A minibinder against the hydrolase domain protein Sgpp

A tryptophan on a target helix marked this site, beside a strand and a patch of nonpolar side chains. The target was haloacid dehalogenase-like hydrolase domain-containing protein Sgpp, from flowering plants, and the binder had 91 residues. All structures and binding outcomes here were computed, and none was measured.

Target: MKTLSMGSKSSSLGRIIAPVEAVLFDVDGTLCDSDPLHFYAFQEMLQEIGFNGGIPIDEEFYIKNIAGKNNADITQKLFPNDVERGANSIDEKEAMFRRFVIEQLKPVSGLCKVKKWVEDHGLKCAAVTNSSRINAELMISMLGLMDFFETIIIGDECEHPKPHP

Starting binder: QLRFDENFKGAFQLIYISPDSIDAVLVSKDGRILGRRRVDTKDFETFEDMMKALEKFLKENGIFFSSSSSSVEFLKKLGELLKKILEALSQ

A model of the two together, with the target as the first chain:
Amino acid sequence: MKTLSMGSKSSSLGRIIAPVEAVLFDVDGTLCDSDPLHFYAFQEMLQEIGFNGGIPIDEEFYIKNIAGKNNADITQKLFPNDVERGANSIDEKEAMFRRFVIEQLKPVSGLCKVKKWVEDHGLKCAAVTNSSRINAELMISMLGLMDFFETIIIGDECEHPKPHP
Amino acid sequence: QLRFDENFKGAFQLIYISPDSIDAVLVSKDGRILGRRRVDTKDFETFEDMMKALEKFLKENGIFFSSSSSSVEFLKKLGELLKKILEALSQ
Repeated sequence: MKTLSMGSKSSSLGRIIAPVEAVLFDVDGTLCDSDPLHFYAFQEMLQEIGFNGGIPIDEEFYIKNIAGKNNADITQKLFPNDVERGANSIDEKEAMFRRFVIEQLKPVSGLCKVKKWVEDHGLKCAAVTNSSRINAELMISMLGLMDFFETIIIGDECEHPKPHP
Repeated sequence: QLRFDENFKGAFQLIYISPDSIDAVLVSKDGRILGRRRVDTKDFETFEDMMKALEKFLKENGIFFSSSSSSVEFLKKLGELLKKILEALSQ
């Protein structure tokens, strides 16, 4: 019988344990290699608007100034004296990212076998991501997985415990 | 509301698959982590190899799946708890 611990050894058979209710898949880095596309989107967008004299940023610049920061911190860092240019650059970067997804995102190897495995085990599945709903739906659509997941769970949408007026 | 075998105290399990790991997490009905097992997967080269590791992990730990249908409402409620669960797993 297994206890409720998911720990090492079980010495019993036939006892009831808590069932698995869902399998949750992260999207970025799990279903597809989308993380580099964020860097490429910033790199191309900044070059197109003439940032740094049109010289593309490199990975070291990206890591130091952009990666892991919120949009306000990024725009303050890159455009300290031009708030409107900063805001426009984020919108353009998001559009560039979606273009790269359309052009470069490919189904992962083994996708058909994953769908079969889920079907064979009767699994209920959800995608989980901190990406925006627009980006998440695009990536999942490009992977051919829109009908595979019961729902798409967006981290920021889950942080609103009350409706707004 | 979560659906469980009548012999459970409302606890359930989630399988969370991320870039570096597969986690099996035992959760109370109010979202508290009761138990956890993790398999490090960062060295797997393909998604298929990662899924084989999941299947082996489930078999070795005697983990089973619910036979009942879950509603979209349940999965959305689960998403609202997910950040707490993932933060607890990071500690």

The binder's first strand paired with the target backbone from Pro19 to Asp26. Its first helix lay against that tryptophan, Trp117, and its second reached target Leu24 and Val128. Below, mutated residues are the binder's and the partners they touched are the target's.

Step 1 made F12L and E55Y. Phe12 had rested against Glu21, and Glu55 had hydrogen-bonded to Trp117. With these in the working design, predicted binding was greatly weakened, and they were dropped. No reliable complex emerged, so neither the smaller leucine nor the bulky tyrosine could be singled out.

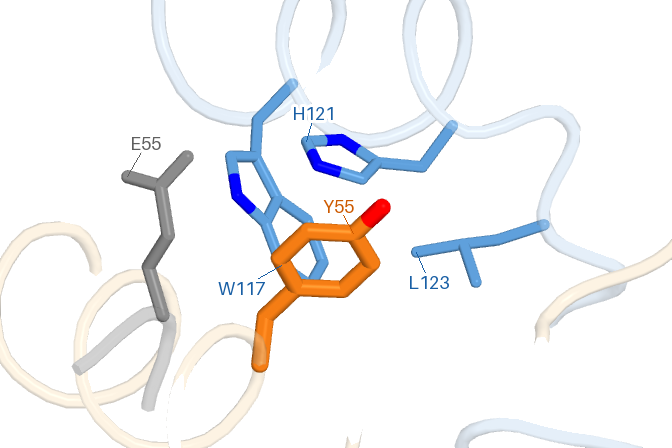
E55Y on the earlier pose near target Trp117, His121 and Leu123, with the old side chain gray, the new one orange and the target blue. In every panel, a dashed line is a polar contact in that particular model; the text follows the consensus of the predictions, so the two can differ.

Step 2 made Q13W, I15M, G62N and S69Q. Gln13 had touched Met6, Ala18 and Val20, and Ile15 Val20 and Val23, while Gly62 grazed Ile17 and Ser69 Lys124. Binding was expected to be on par with the working design's, which stood. Trp13 and Met15 preserved the strand pairing, probably because it relied on backbone atoms. Gln69 bonded to Glu21 through its backbone, and Asn62 found no partner.

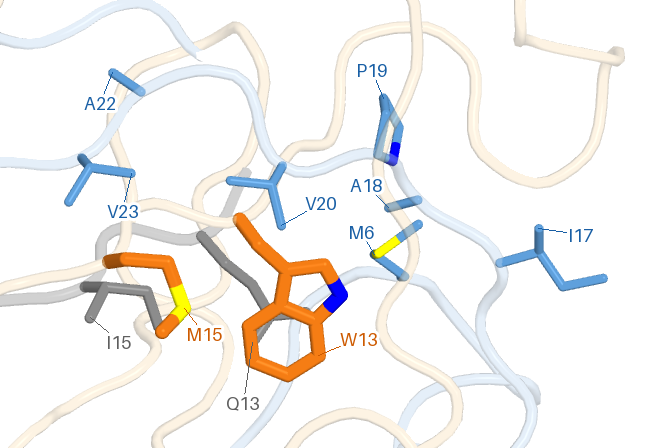
Q13W and I15M near target Ala18, Pro19, Val20 and Val23.

Step 3 made F8Y and F64V in two loops. Both phenylalanines had lain against Ile17 and Ala18. The modelled complex seemed about as tightly bound, and neither mutation was kept. In a shifted pose, Tyr8 retained only Ile16 and Val64 only its backbone bond to Val20, suggesting that the lost ring contacts mattered little.

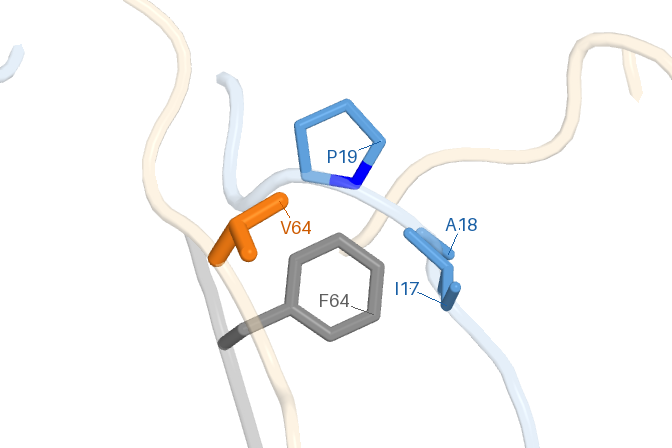
F64V near target Ile17, Ala18 and Pro19.

Step 4 made I15F and L26I. Ile15 had sat against Val20 and Val23, and Leu26 against Leu4. The binder was predicted to bind far less tightly, with no dependable placement, and both were discarded. Position 15 had accepted flexible methionine, so a rigid ring may have crowded it, though L26I could also have been responsible.

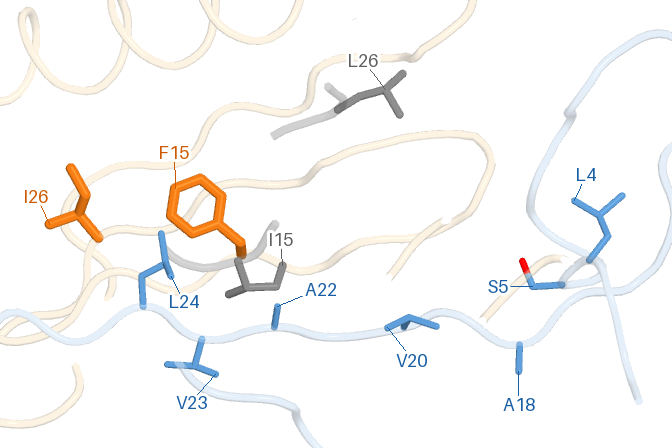
I15F and L26I near target Leu4, Val20 and Val23.

Step 5 made R3K and F64I. Arg3 had no lasting partner, while Phe64 covered Ile17, Ala18 and Pro19. Predicted binding was essentially unchanged, as was the working design. Lys3 stayed free and Ile64 kept just the backbone bond to Val20, again implying that the ring was dispensable.

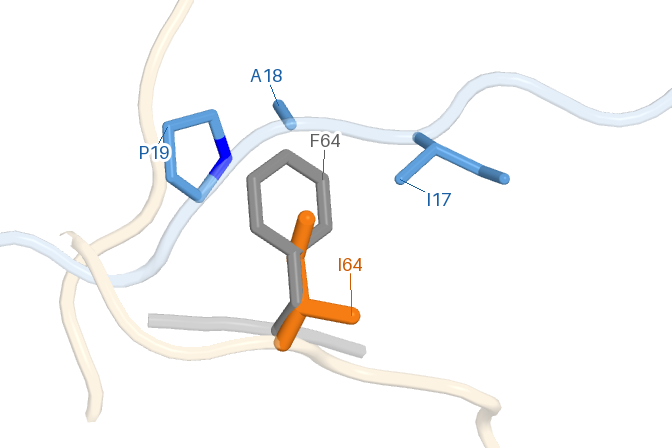
F64I near target Ile17, Ala18 and Pro19.

Step 6 made F8E and S68E. Phe8 had leaned on Ile16 through Ala18, and Ser68 had brushed Lys124. This variant was expected to match the working design and did not replace it. The pose moved and neither glutamate held a contact, so these loop positions seemed able to leave a charge in solvent.

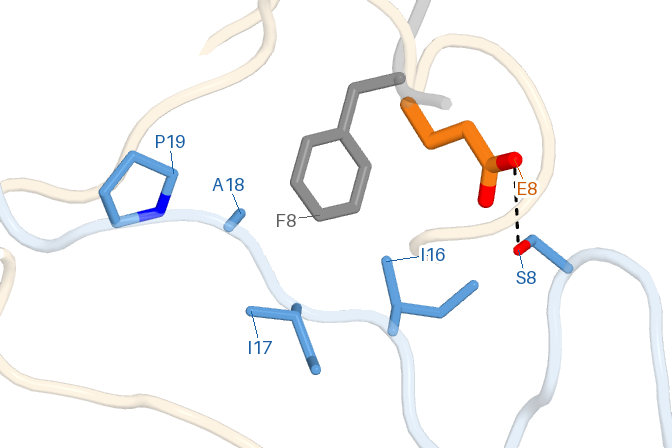
F8E near target Ile16, Ile17 and Ala18.

Step 7 made Q13S, L26N, F47W and E55Q. Gln13 had bonded to Ala18, Leu26 had touched Leu4, and Glu55 had bonded to Trp117. Phe47, in the first helix, had sat among Phe25, Thr30, Leu31, Val108 and Val114. The modelled complex seemed more tightly bound, and all four entered the working design. In the shifted pose, Trp47 left Leu31 but added Ser109, Gly110 and Leu111, with a backbone bond to Ser109. Ser13 kept the bond to Ala18, while Asn26 and Gln55 made only glancing contact. The larger ring plausibly filled the nonpolar patch better, but it was never tested alone.

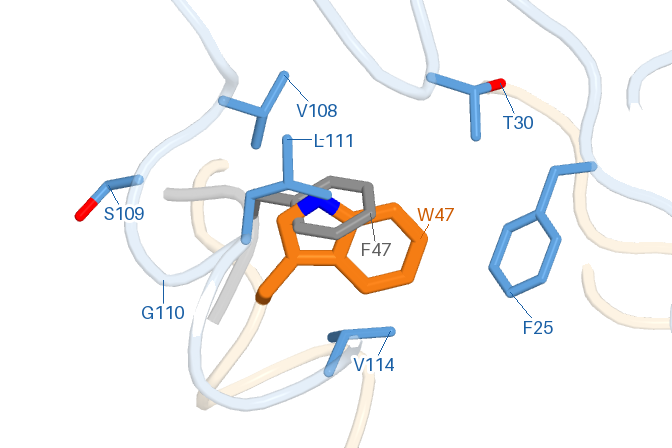
F47W among target Phe25, Thr30, Val108, Leu111 and Val114.

Step 8 made S13I and Q55M. Ser13 had hydrogen-bonded to the Ala18 backbone, and Gln55 had skimmed Trp117. The binder was predicted to bind much less tightly and could not be placed with confidence, so both were rejected. Losing the serine's bond was an incomplete explanation, since Trp13 had managed without it. Branching at 13 or lost polarity at 55 may have mattered more.

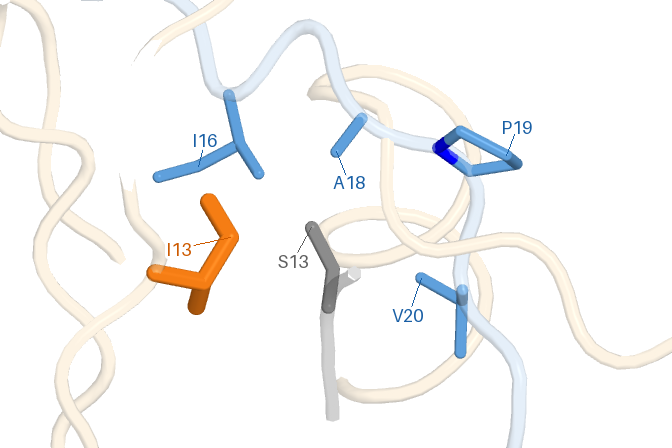
S13I on the earlier pose near target Ala18, Pro19 and Val20.

Step 9 made Y16M, N26S, N61L and G62F. Tyr16, on the pairing strand, had lain against Leu24, and the other three had grazed the loop around Ile16. Predicted binding was sharply weakened, and none was retained. Met16 still met Leu24, Ser26 and Leu61 remained marginal, and Phe62 touched nothing steadily. The contacts did not explain so large a loss.

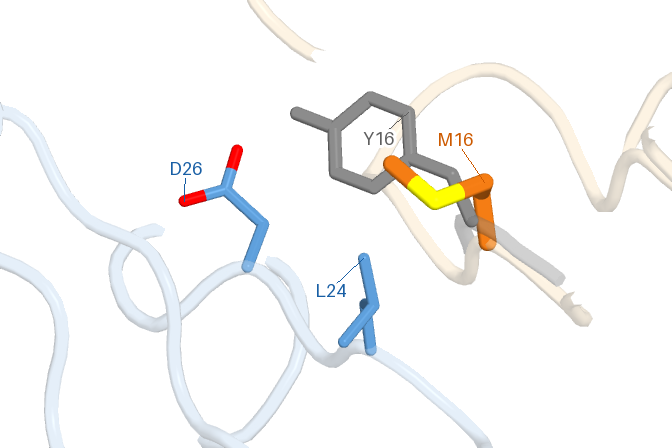
Y16M near target Leu24 and Asp26.

Step 10 made L14W, R37V and M51I. Leu14 had touched Ala22, Arg37 Gly14 and Ile16, and Met51 Val114 and Trp117. Expected binding was far weaker than the working design's, and the set was abandoned. Trp14 moved to Leu24, Val37 lost contact, and Ile51 kept both partners. Extra bulk on the strand or a branched residue in the helix may have spoiled the fit.

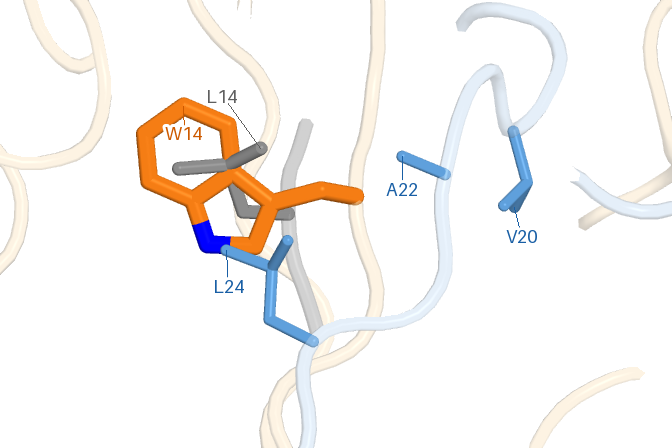
L14W near target Val20, Ala22 and Leu24.

Step 11 made T46N and L86F. Thr46, just before the first helix, had touched Ser109, and Leu86, in the second, had scarcely reached Val128. The modelled complex seemed more tightly bound, and both were carried forward. Asn46 kept Ser109, while Phe86 settled against Val128 and Gly155. The ring probably closed a gap, as glycine leaves room for a flat side chain, although the pair was not separated.

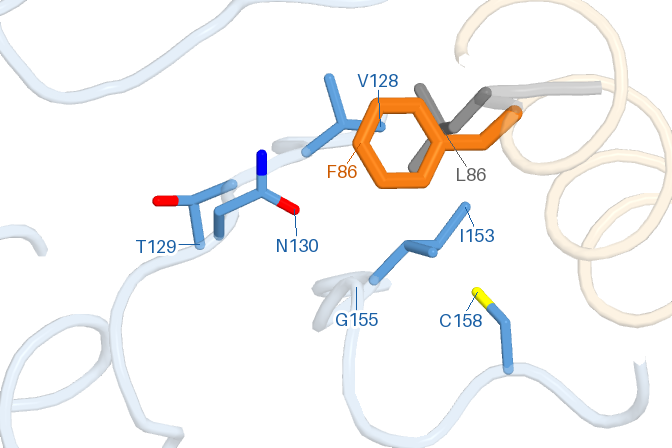
L86F near target Val128, Ile153 and Gly155, with the old binder laid onto the new pose.

Step 12 made L14I, M51E, F65L and K83R. Leu14 had touched Ala22, Met51 Val114 and Trp117, Phe65 Val20, Trp117 and Leu123, and Lys83 Ile153. The binder was predicted to bind less tightly, so the working design stood. The pose shifted, with Ile14 moving to Leu24, Leu65 keeping its partners and Arg83 only brushing Glu159. Glu51 lost contact, as might be expected of a charge facing a nonpolar surface, but it shared the step with other suspects.

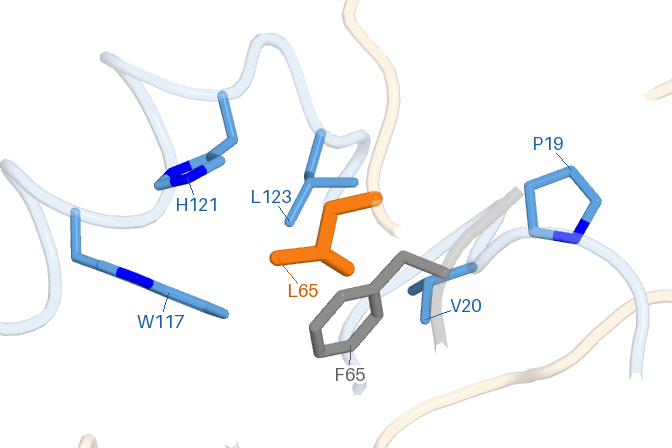
F65L near target Val20, Trp117, His121 and Leu123.

Step 13 made I17E, E45N and L89V. Ile17 had nestled against Val23 and Phe25 while pairing with the target strand. Glu45 had grazed Val108, and Leu89 Leu24. Predicted binding was greatly weakened, no credible complex formed, and all were dropped. Placing a carboxylate against nonpolar side chains, close to acidic Asp26, was the likeliest cause.

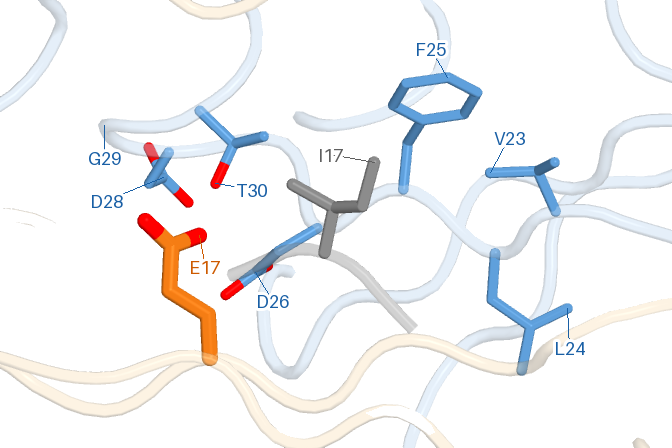
I17E on the earlier pose near target Val23, Phe25 and Asp26.

Step 14 made N26H, E45R and L78V, at residues that had lightly touched Ala18, Val108 and Ala22 respectively. Expected binding was level with the working design's, and none was adopted. The pose shifted, His26 had no steady partner, and Arg45 and Val78 stayed marginal. Even a charge reversal seemed tolerable at this rim.

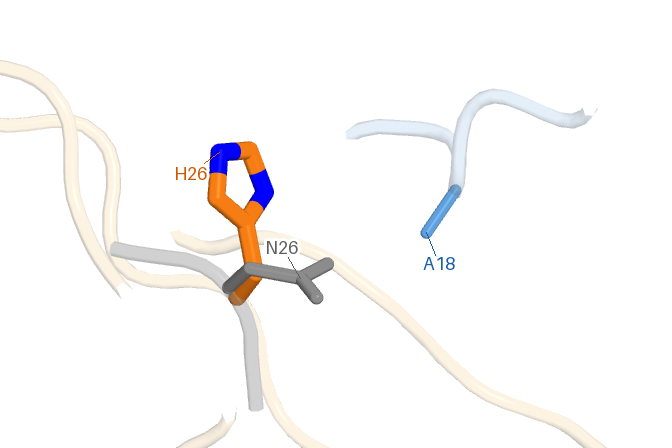
N26H near target Ala18.

Step 15 made F8E, L58I and L82K. Phe8 had covered Ile17 through Pro19, Leu58 had touched Trp117, and Leu82 had met Leu24 and Ile153. The modelled complex seemed more tightly bound, and all three were kept. Ile58 stayed on Trp117, while Glu8 and Lys82 had no lasting contacts. In a shifted pose, binder Tyr16 traded Val128 for Asp26, and binder Phe74 gained Ala22 and Lys124. That reseating may have helped. F8E had brought no gain in step 6, so it could not simply be credited.

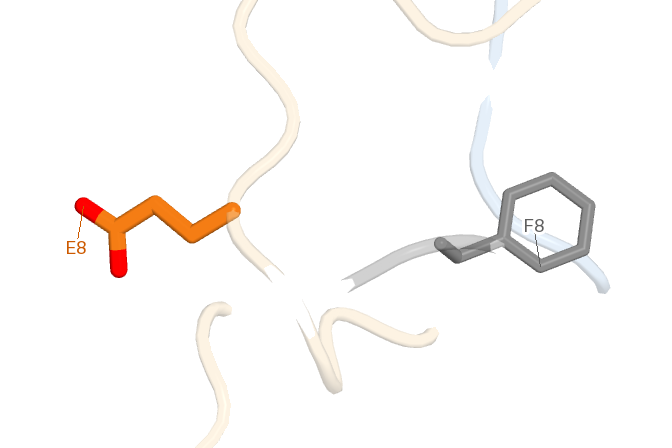
F8E with the old binder laid onto the new pose and no target residue close enough to draw.

This was the best design overall, carrying F8E, Q13S, L26N, T46N, F47W, E55Q, L58I, L82K and L86F. It had a confidently modelled interface and was predicted to bind far better than the start.

Final binder: QLRFDENEKGAFSLIYISPDSIDAVNVSKDGRILGRRRVDTKDFENWEDMMKALQKFIKENGIFFSSSSSSVEFLKKLGELKKKIFEALSQ

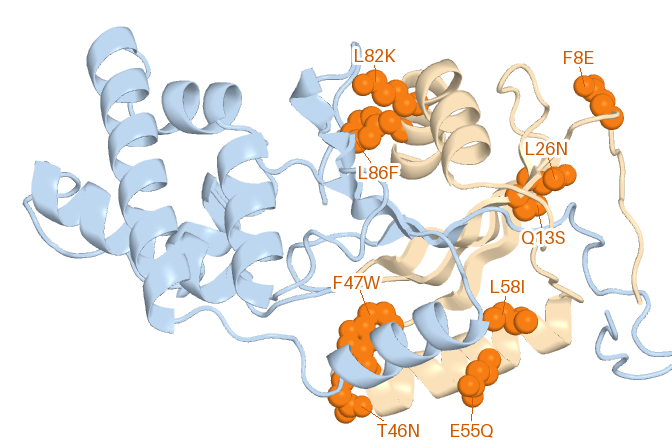
The final complex, with the target pale blue, the binder pale orange and the changed side chains as orange spheres.

The predictions favored a binder strand paired with target Pro19 through Asp26, with aliphatic side chains at binder positions 15 and 17 facing target Val20, Val23 and Phe25. They favored tryptophan at binder 47 in the patch between target Phe25 and Val114, nonpolar residues at binder 51, 54, 58 and 65 around target Trp117, and phenylalanine at binder 86 over target Val128 and Gly155. Binder positions 8, 45, 68 and 82 accepted charge, and 64 needed no ring. Variants with a charge at binder 17 or 51, a ring at 14 or 15, isoleucine at 13, or tyrosine or methionine at 55 fared poorly. Because every step combined mutations, these preferences remained inferences.